# Shaping a nanobody against RimM

The target is ribosome maturation factor RimM.

Target sequence: MVVGKLRHPHGVRGEILLEVITDFPERLQPGVTVLVGEEHQPLRILSRRGHNKGLLVRFNEYTTPETVGVLRNSLVYVTTSDRPPLPEGEYYHHQLLWLRVLDDDGHDLGRIIEILSTGANDIYVVRGESGPDILLPAIDAVIREIDLENGLIHAHLLPGLI

Starting nanobody, numbered sequentially along the chain: QVQLQESGGGLVQPGGSLRLSCAASGDLFLMNSVGWYRQAPGHQRELVAVKDRHGNTDYTESVKGRFTISRDNARKMVYLQMNSLKPEDTAVYYCNAKRELRYYGEDIVYDYWGQGTQVTVSS

Predicted structure:
Amino acid sequence: MVVGKLRHPHGVRGEILLEVITDFPERLQPGVTVLVGEEHQPLRILSRRGHNKGLLVRFNEYTTPETVGVLRNSLVYVTTSDRPPLPEGEYYHHQLLWLRVLDDDGHDLGRIIEILSTGANDIYVVRGESGPDILLPAIDAVIREIDLENGLIHAHLLPGLI
Amino acid sequence: QVQLQESGGGLVQPGGSLRLSCAASGDLFLMNSVGWYRQAPGHQRELVAVKDRHGNTDYTESVKGRFTISRDNARKMVYLQMNSLKPEDTAVYYCNAKRELRYYGEDIVYDYWGQGTQVTVSS
């Protein structure tokens, strides 16, 4: 799956501009391995930062503008299965981070910024426009639907939860 | 588990400037706000400046227009630029970061504090 196209080197530390094609660029996090070019060369993202035309990324194998420039105009791919598929209803944390959370009335509660692992269930930390971050237990009574395609989670706010 | 360490304090003449720095050991992106407080001898600790995650700032009235708070999440730094310093600004300055969570309608606040740095404005 194509997620972007590498453009020109930027700065002196081997950053290169990634023109983003995917609707979900937040999944391109440090530590993720992507496939680059027609040969699908595996490169691991070391850092990313925002730019007005996409993302500035660094890869483990390239440390200077001269060396990273060889990647210019290469397409960037992700595999749909970097890890074994999980059973239905289970998700890797990187799939859930930054998803938008809506309540039953369609109110935007914000985005998931952190997932806390516990012995019983995960807890989603949801940051909205203002106020405290909301802790939502990742249980069926609260998390009604996870829509990765549209980047949405539908949550039912139990009495007393808010 | 965020540790904060201030630097940049010292002795300065009235009208002078100082820049305080605060290095954090943890991810400032997760903090809901960062701020600077000060405590002069014989006084309670008071808020000087606060900046929330969205960039909204608030300052105590006596420093408005003279002090500027900023943060750099990538470098894990919080700064306070202090201009036009006055003797009444003499205090120990503390860096603060807050994490505010809501669970089952209950607000939980985690406060992290530095050790403080002395600012002295000579008379």

All structures here are computer models, and the effects on binding are predicted from their interfaces rather than measured.

## 1. F29W

The first candidate changes Phe29, in the nanobody's CDR1 loop, to tryptophan, and is predicted to make no real difference. Phe29 rests against the target's Trp98 and Ile113, while its backbone hydrogen-bonds to the target's Arg127. The larger ring keeps Ile113 but loses Trp98, and the backbone bond survives. The extra bulk seems to buy nothing, and the starting design remains the running best.

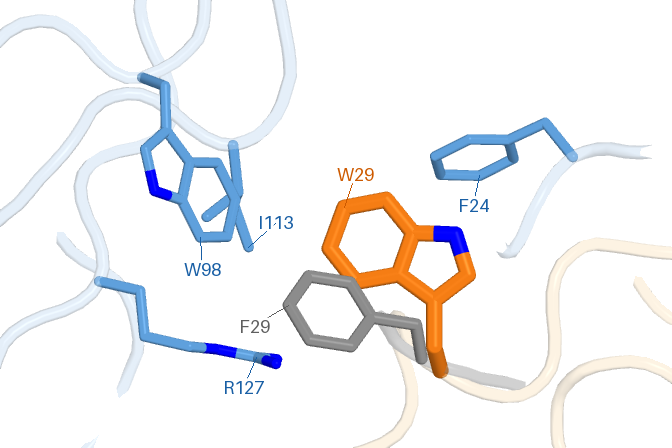
F29W near the target's Trp98, Ile113 and Arg127, with the old side chain in gray, the new one in orange and target residues in blue. The close-ups each come from a single predicted structure, whose polar contacts are dashed; only those that persist from model to model count as bonds in the text.

## 2. H54K

In CDR2, H54K is computed to be about neutral. His54 lies against the target's Glu129 and hydrogen-bonds to its backbone. Lysine preserves that bond but gives up the packing, and its positive charge forms no salt bridge with the glutamate. His54 stays.

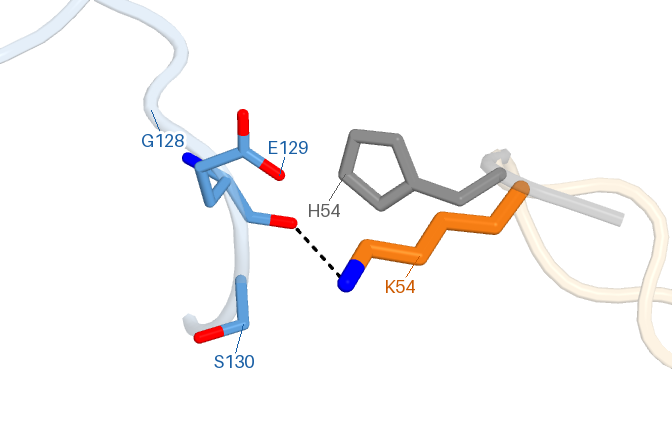
H54K beside the target's Gly128, Glu129 and Ser130.

## 3. R99N

The CDR3 change R99N is predicted to destabilize the complex severely. Arg99 forms a salt bridge with the target's Glu114, whereas the asparagine variant cannot be placed on the target with confidence. Asparagine is much shorter and carries no charge, so the loss of that ion pair is the likely cause. The running best keeps its arginine.

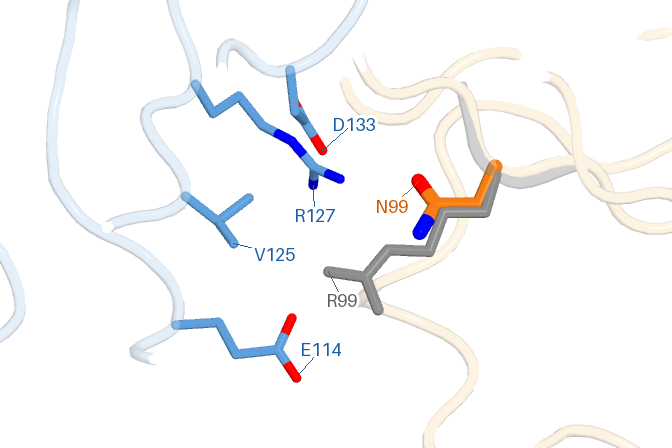
R99N with the target's Glu114, Val125, Arg127 and Asp133.

## 4. L101R

Further along CDR3, L101R is expected to hurt. Leu101 makes a hydrophobic contact with Leu135, on a strand of the target. With arginine there, the model finds no reliable binding arrangement, so the new contacts are unknown. A charged group is probably a poor partner for this nonpolar spot, and the change is dropped.

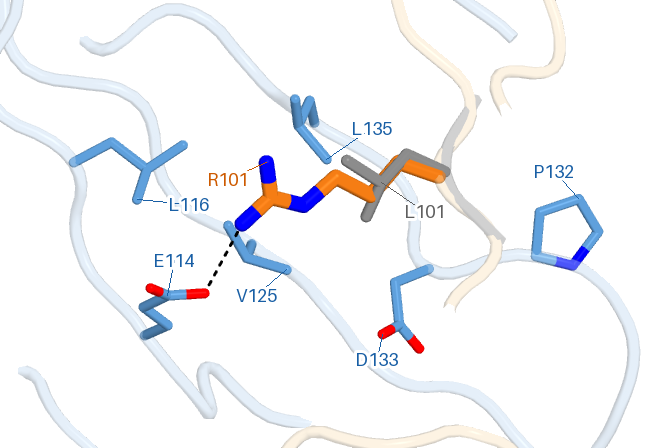
L101R among target residues including Glu114, Val125 and Leu135.

## 5. R99N and R102S

Combining R99N with a second CDR3 change, R102S, brings a large predicted loss. In the running best, Arg102 leans on the target's Pro132, and its backbone pairs with those of the target's Asp133 and Leu135, much as neighboring strands do in a sheet.

How this candidate would sit on the target is uncertain. Serine could in principle keep the backbone bonds, and R99N is already very unfavorable alone, so the result says little about position 102. Neither change is kept.

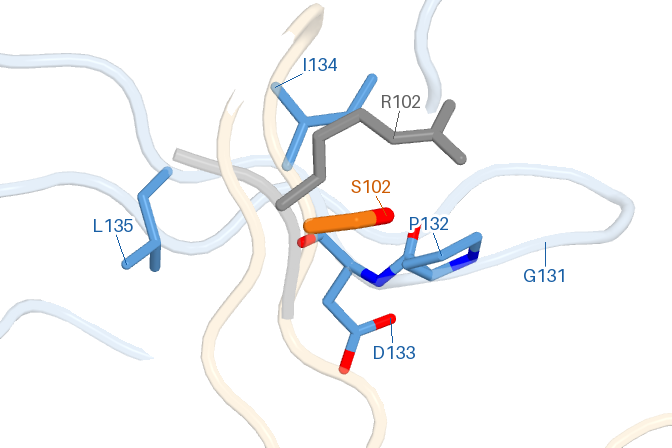
R102S alongside the target's stretch from Gly131 to Leu135.

## 6. L101E and Y103H

Together, L101E and Y103H in CDR3 are computed to be strongly unfavorable. Leu101 and Tyr103 both touch the target's Leu135, and replacing them leaves no trustworthy model of the complex. Glutamate introduces a charge and histidine offers a smaller, polar ring, so the pair plausibly strips nonpolar cover from that leucine. Their shares of the loss cannot be separated, and both are discarded.

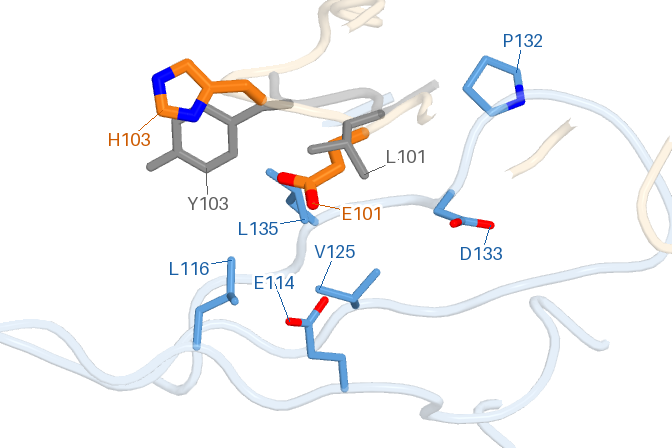
L101E and Y103H with the target's Val125, Pro132, Asp133 and Leu135.

## 7. R53K and L101F

Pairing R53K in CDR2 with L101F in CDR3 is predicted to stabilize the complex. Arg53 presses against the target's Arg127, placing like charges close together. Lys53 has the same awkward neighbor, but adds a salt bridge to the target's Asp133 and a hydrogen bond to the backbone of its Gly131. Meanwhile, Phe101 retains the contact with the target's Leu135 and extends to Val125.

The lysine appears to find better partners for its charge, and the phenyl ring seems to cover more hydrophobic surface. Either or both could explain the gain. This candidate becomes the running best, carrying both changes forward.

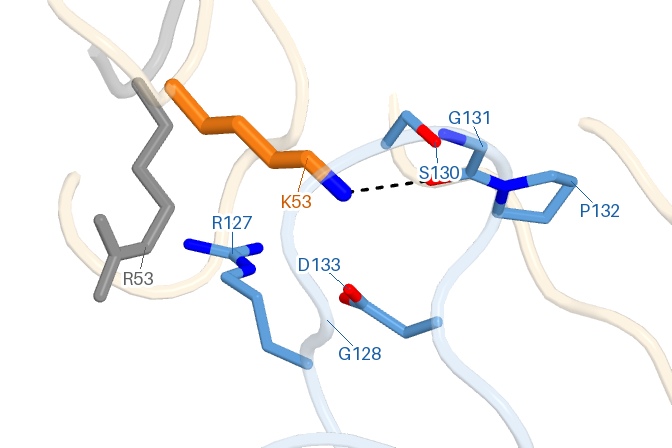
R53K near the target's Arg127, Gly131 and Asp133.

## 8. F29Y and E100F

With F29Y in CDR1 and E100F in CDR3, the result is a predicted loss against the new running best. Tyr29 holds the backbone bond to the target's Arg127 but no longer packs against Trp98 or Ile113. Phe100 does what glutamate does, touching the target's Pro132 and pairing backbones with Asp133.

Elsewhere, the nanobody's Arg99 gains a salt bridge to that same Asp133, which is evidently not enough to compensate. The lost CDR1 packing is the most visible suspect, though E100F may contribute. Both changes are left behind.

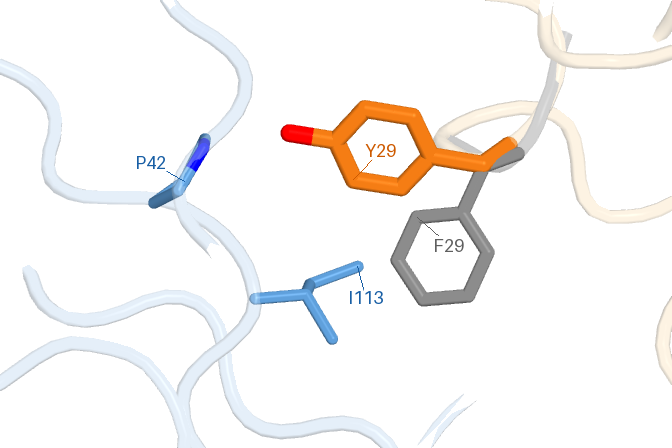
F29Y with the target's Pro42 and Ile113.

## 9. F29Y and D107T

F29Y returns alongside the CDR3 change D107T, and the combination is expected to hurt. Asp107 only grazes the target's Pro132, while threonine settles against it. Tyr29 again keeps its backbone bond and loses the target's Trp98 and Ile113.

Seeing this with different partner changes suggests that tyrosine's hydroxyl suits the hydrophobic patch poorly, although neither candidate tests it alone. The running best is unchanged.

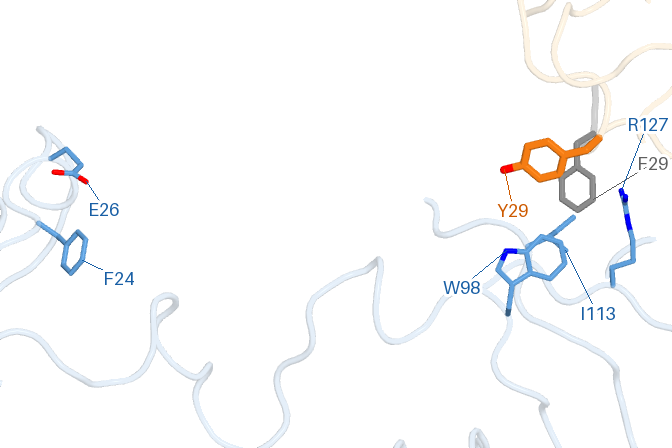
F29Y near the target's Phe24, Glu26, Trp98, Ile113 and Arg127.

## 10. E100D

Shortening a CDR3 side chain by one carbon, E100D, is computed to be unfavorable. Like Glu100, Asp100 is negatively charged, touches the target's Pro132 and bonds backbone to backbone with Asp133. The contacts do not explain the difference. Glu100 is retained.

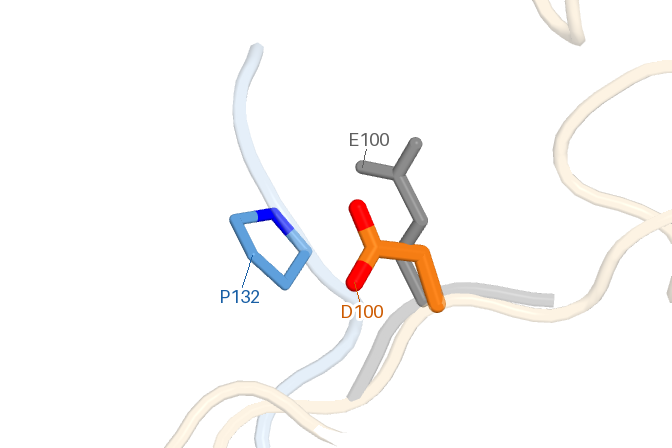
E100D beside the target's Pro132.

## 11. F29I and N32S

The CDR1 changes F29I and N32S are together predicted to destabilize the complex substantially. Ile29 maintains the backbone bond to the target's Arg127 but loses the packing against Trp98 and Ile113. Asn32 sits at the very edge of contact with the target's Arg127, Gly131 and Asp133, and serine brushes only Arg127 and Asp133.

Isoleucine is hydrophobic, but it may lack the reach and flat face of an aromatic ring. The serine could also be responsible, and neither change goes forward.

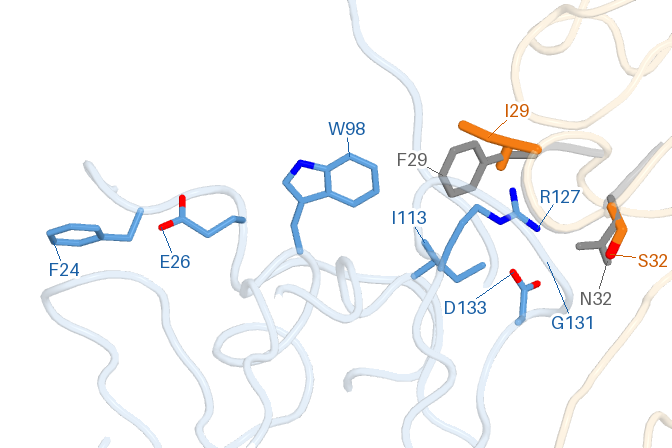
F29I and N32S with the target's Trp98, Ile113, Arg127, Gly131 and Asp133.

## 12. E100Y and Y103V

Back in CDR3, E100Y plus Y103V produces a steep predicted loss. In the running best, Glu100 engages the target's Pro132 and Asp133, and Tyr103 covers Leu135. The candidate has no dependable placement from which to read new contacts. Valine may be too short to stand in for the ring at 103, or tyrosine may fit badly at 100. Both are set aside.

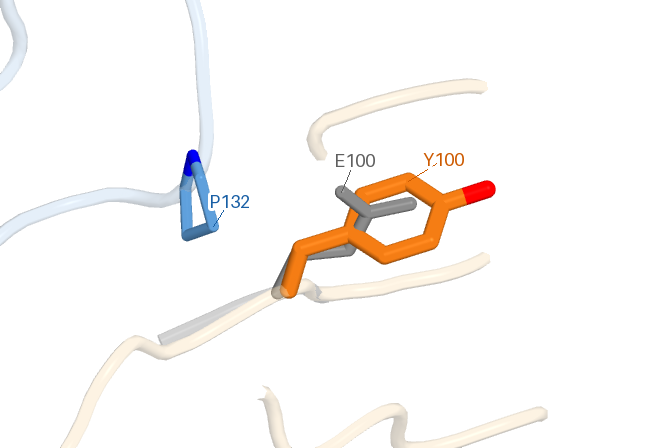
E100Y next to the target's Pro132.

## 13. N32I

On its own, N32I in CDR1 is expected to hurt a great deal. Asn32 makes only glancing contact with the target's Arg127, Gly131 and Asp133, yet with isoleucine the model no longer settles on a convincing complex.

Such light contacts do not account for so large an effect. A branched, nonpolar side chain might sit badly beside those charged residues, or asparagine might help shape the nanobody's loop. Asn32 remains in place.

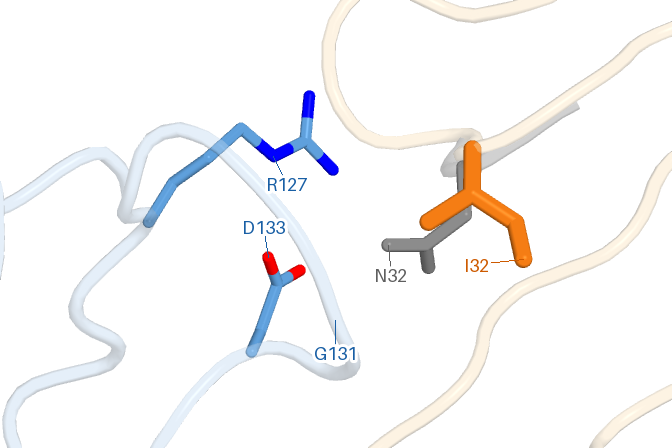
N32I near the target's Arg127, Gly131 and Asp133.

## 14. Y104W

Enlarging a CDR3 ring with Y104W is computed to be favorable. Tyr104 lies against Leu161, in the loop at the target's C-terminal end, and their backbones are hydrogen-bonded. Trp104 preserves these interactions and also reaches the target's Leu158 and Gly160. The broad indole ring probably covers this largely nonpolar loop more fully. Y104W joins R53K and L101F in the running best.

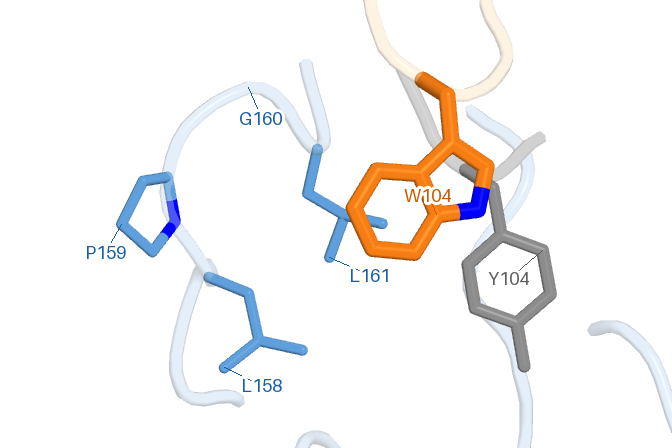
Y104W with the target's Leu158, Pro159, Gly160 and Leu161.

## 15. Y103W

At the adjacent CDR3 position, Y103W yields a predicted gain. Where Tyr103 packs only against the target's Leu135, tryptophan spans Ile123, Leu135 and Pro137. These nonpolar strand residues appear to offer more surface than tyrosine can use. That reading also fits the losses with the smaller histidine and valine, although each comes with another change. Trp103 is added to the running best.

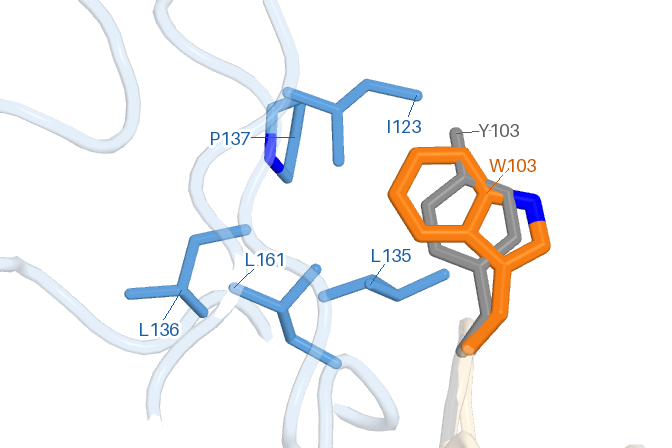
Y103W beside the target's Ile123, Leu135 and Pro137.

## The resulting design

The best design overall carries R53K, L101F, Y103W and Y104W. It represents a large predicted gain over the starting nanobody, and its interface is modelled with moderate confidence.

Final sequence: QVQLQESGGGLVQPGGSLRLSCAASGDLFLMNSVGWYRQAPGHQRELVAVKDKHGNTDYTESVKGRFTISRDNARKMVYLQMNSLKPEDTAVYYCNAKREFRWWGEDIVYDYWGQGTQVTVSS

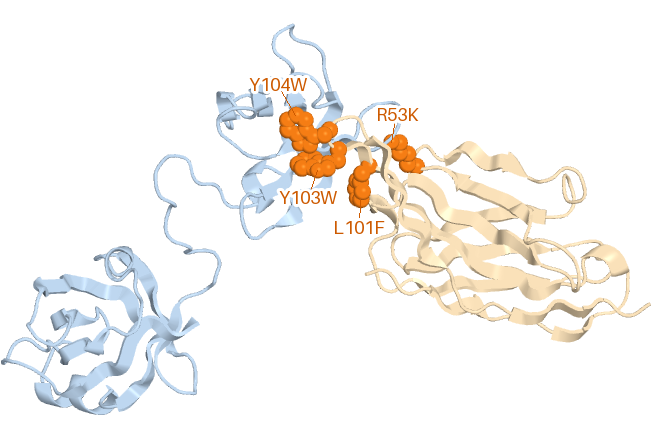
The final complex, with the target in pale blue, the nanobody in pale orange and the side chains that differ from the start as orange spheres.

## What RimM wants from a binder

The predictions favor a CDR3 that binds through its backbone and lays large aromatic side chains over the nearby hydrophobic surface. Nanobody positions 100 and 102 pair with the target's strand at Asp133 and Leu135, while 104 and 105 bond to its Leu161 and Gly160. Tryptophan at 103 and at 104 has the clearest support, since each is expected to help as a single change. Phe101, over the target's Val125 and Leu135, is favored jointly with Lys53, which reaches the target's Asp133 and Gly131.

The models also favor keeping the nanobody's long, positive Arg99 opposite the target's Glu114, and a phenylalanine or tryptophan at 29 against the target's Ile113. The nanobody's Asn32 and Glu100 seem worth preserving even though their contacts do not show why, whereas position 54 accepts histidine or lysine about equally.

The single changes predicted to hurt are asparagine at 99, arginine at 101, aspartate at 100 and isoleucine at 32. On the weaker evidence of paired changes, the predictions also argue against glutamate at 101, smaller side chains at 103, and tyrosine or isoleucine at 29.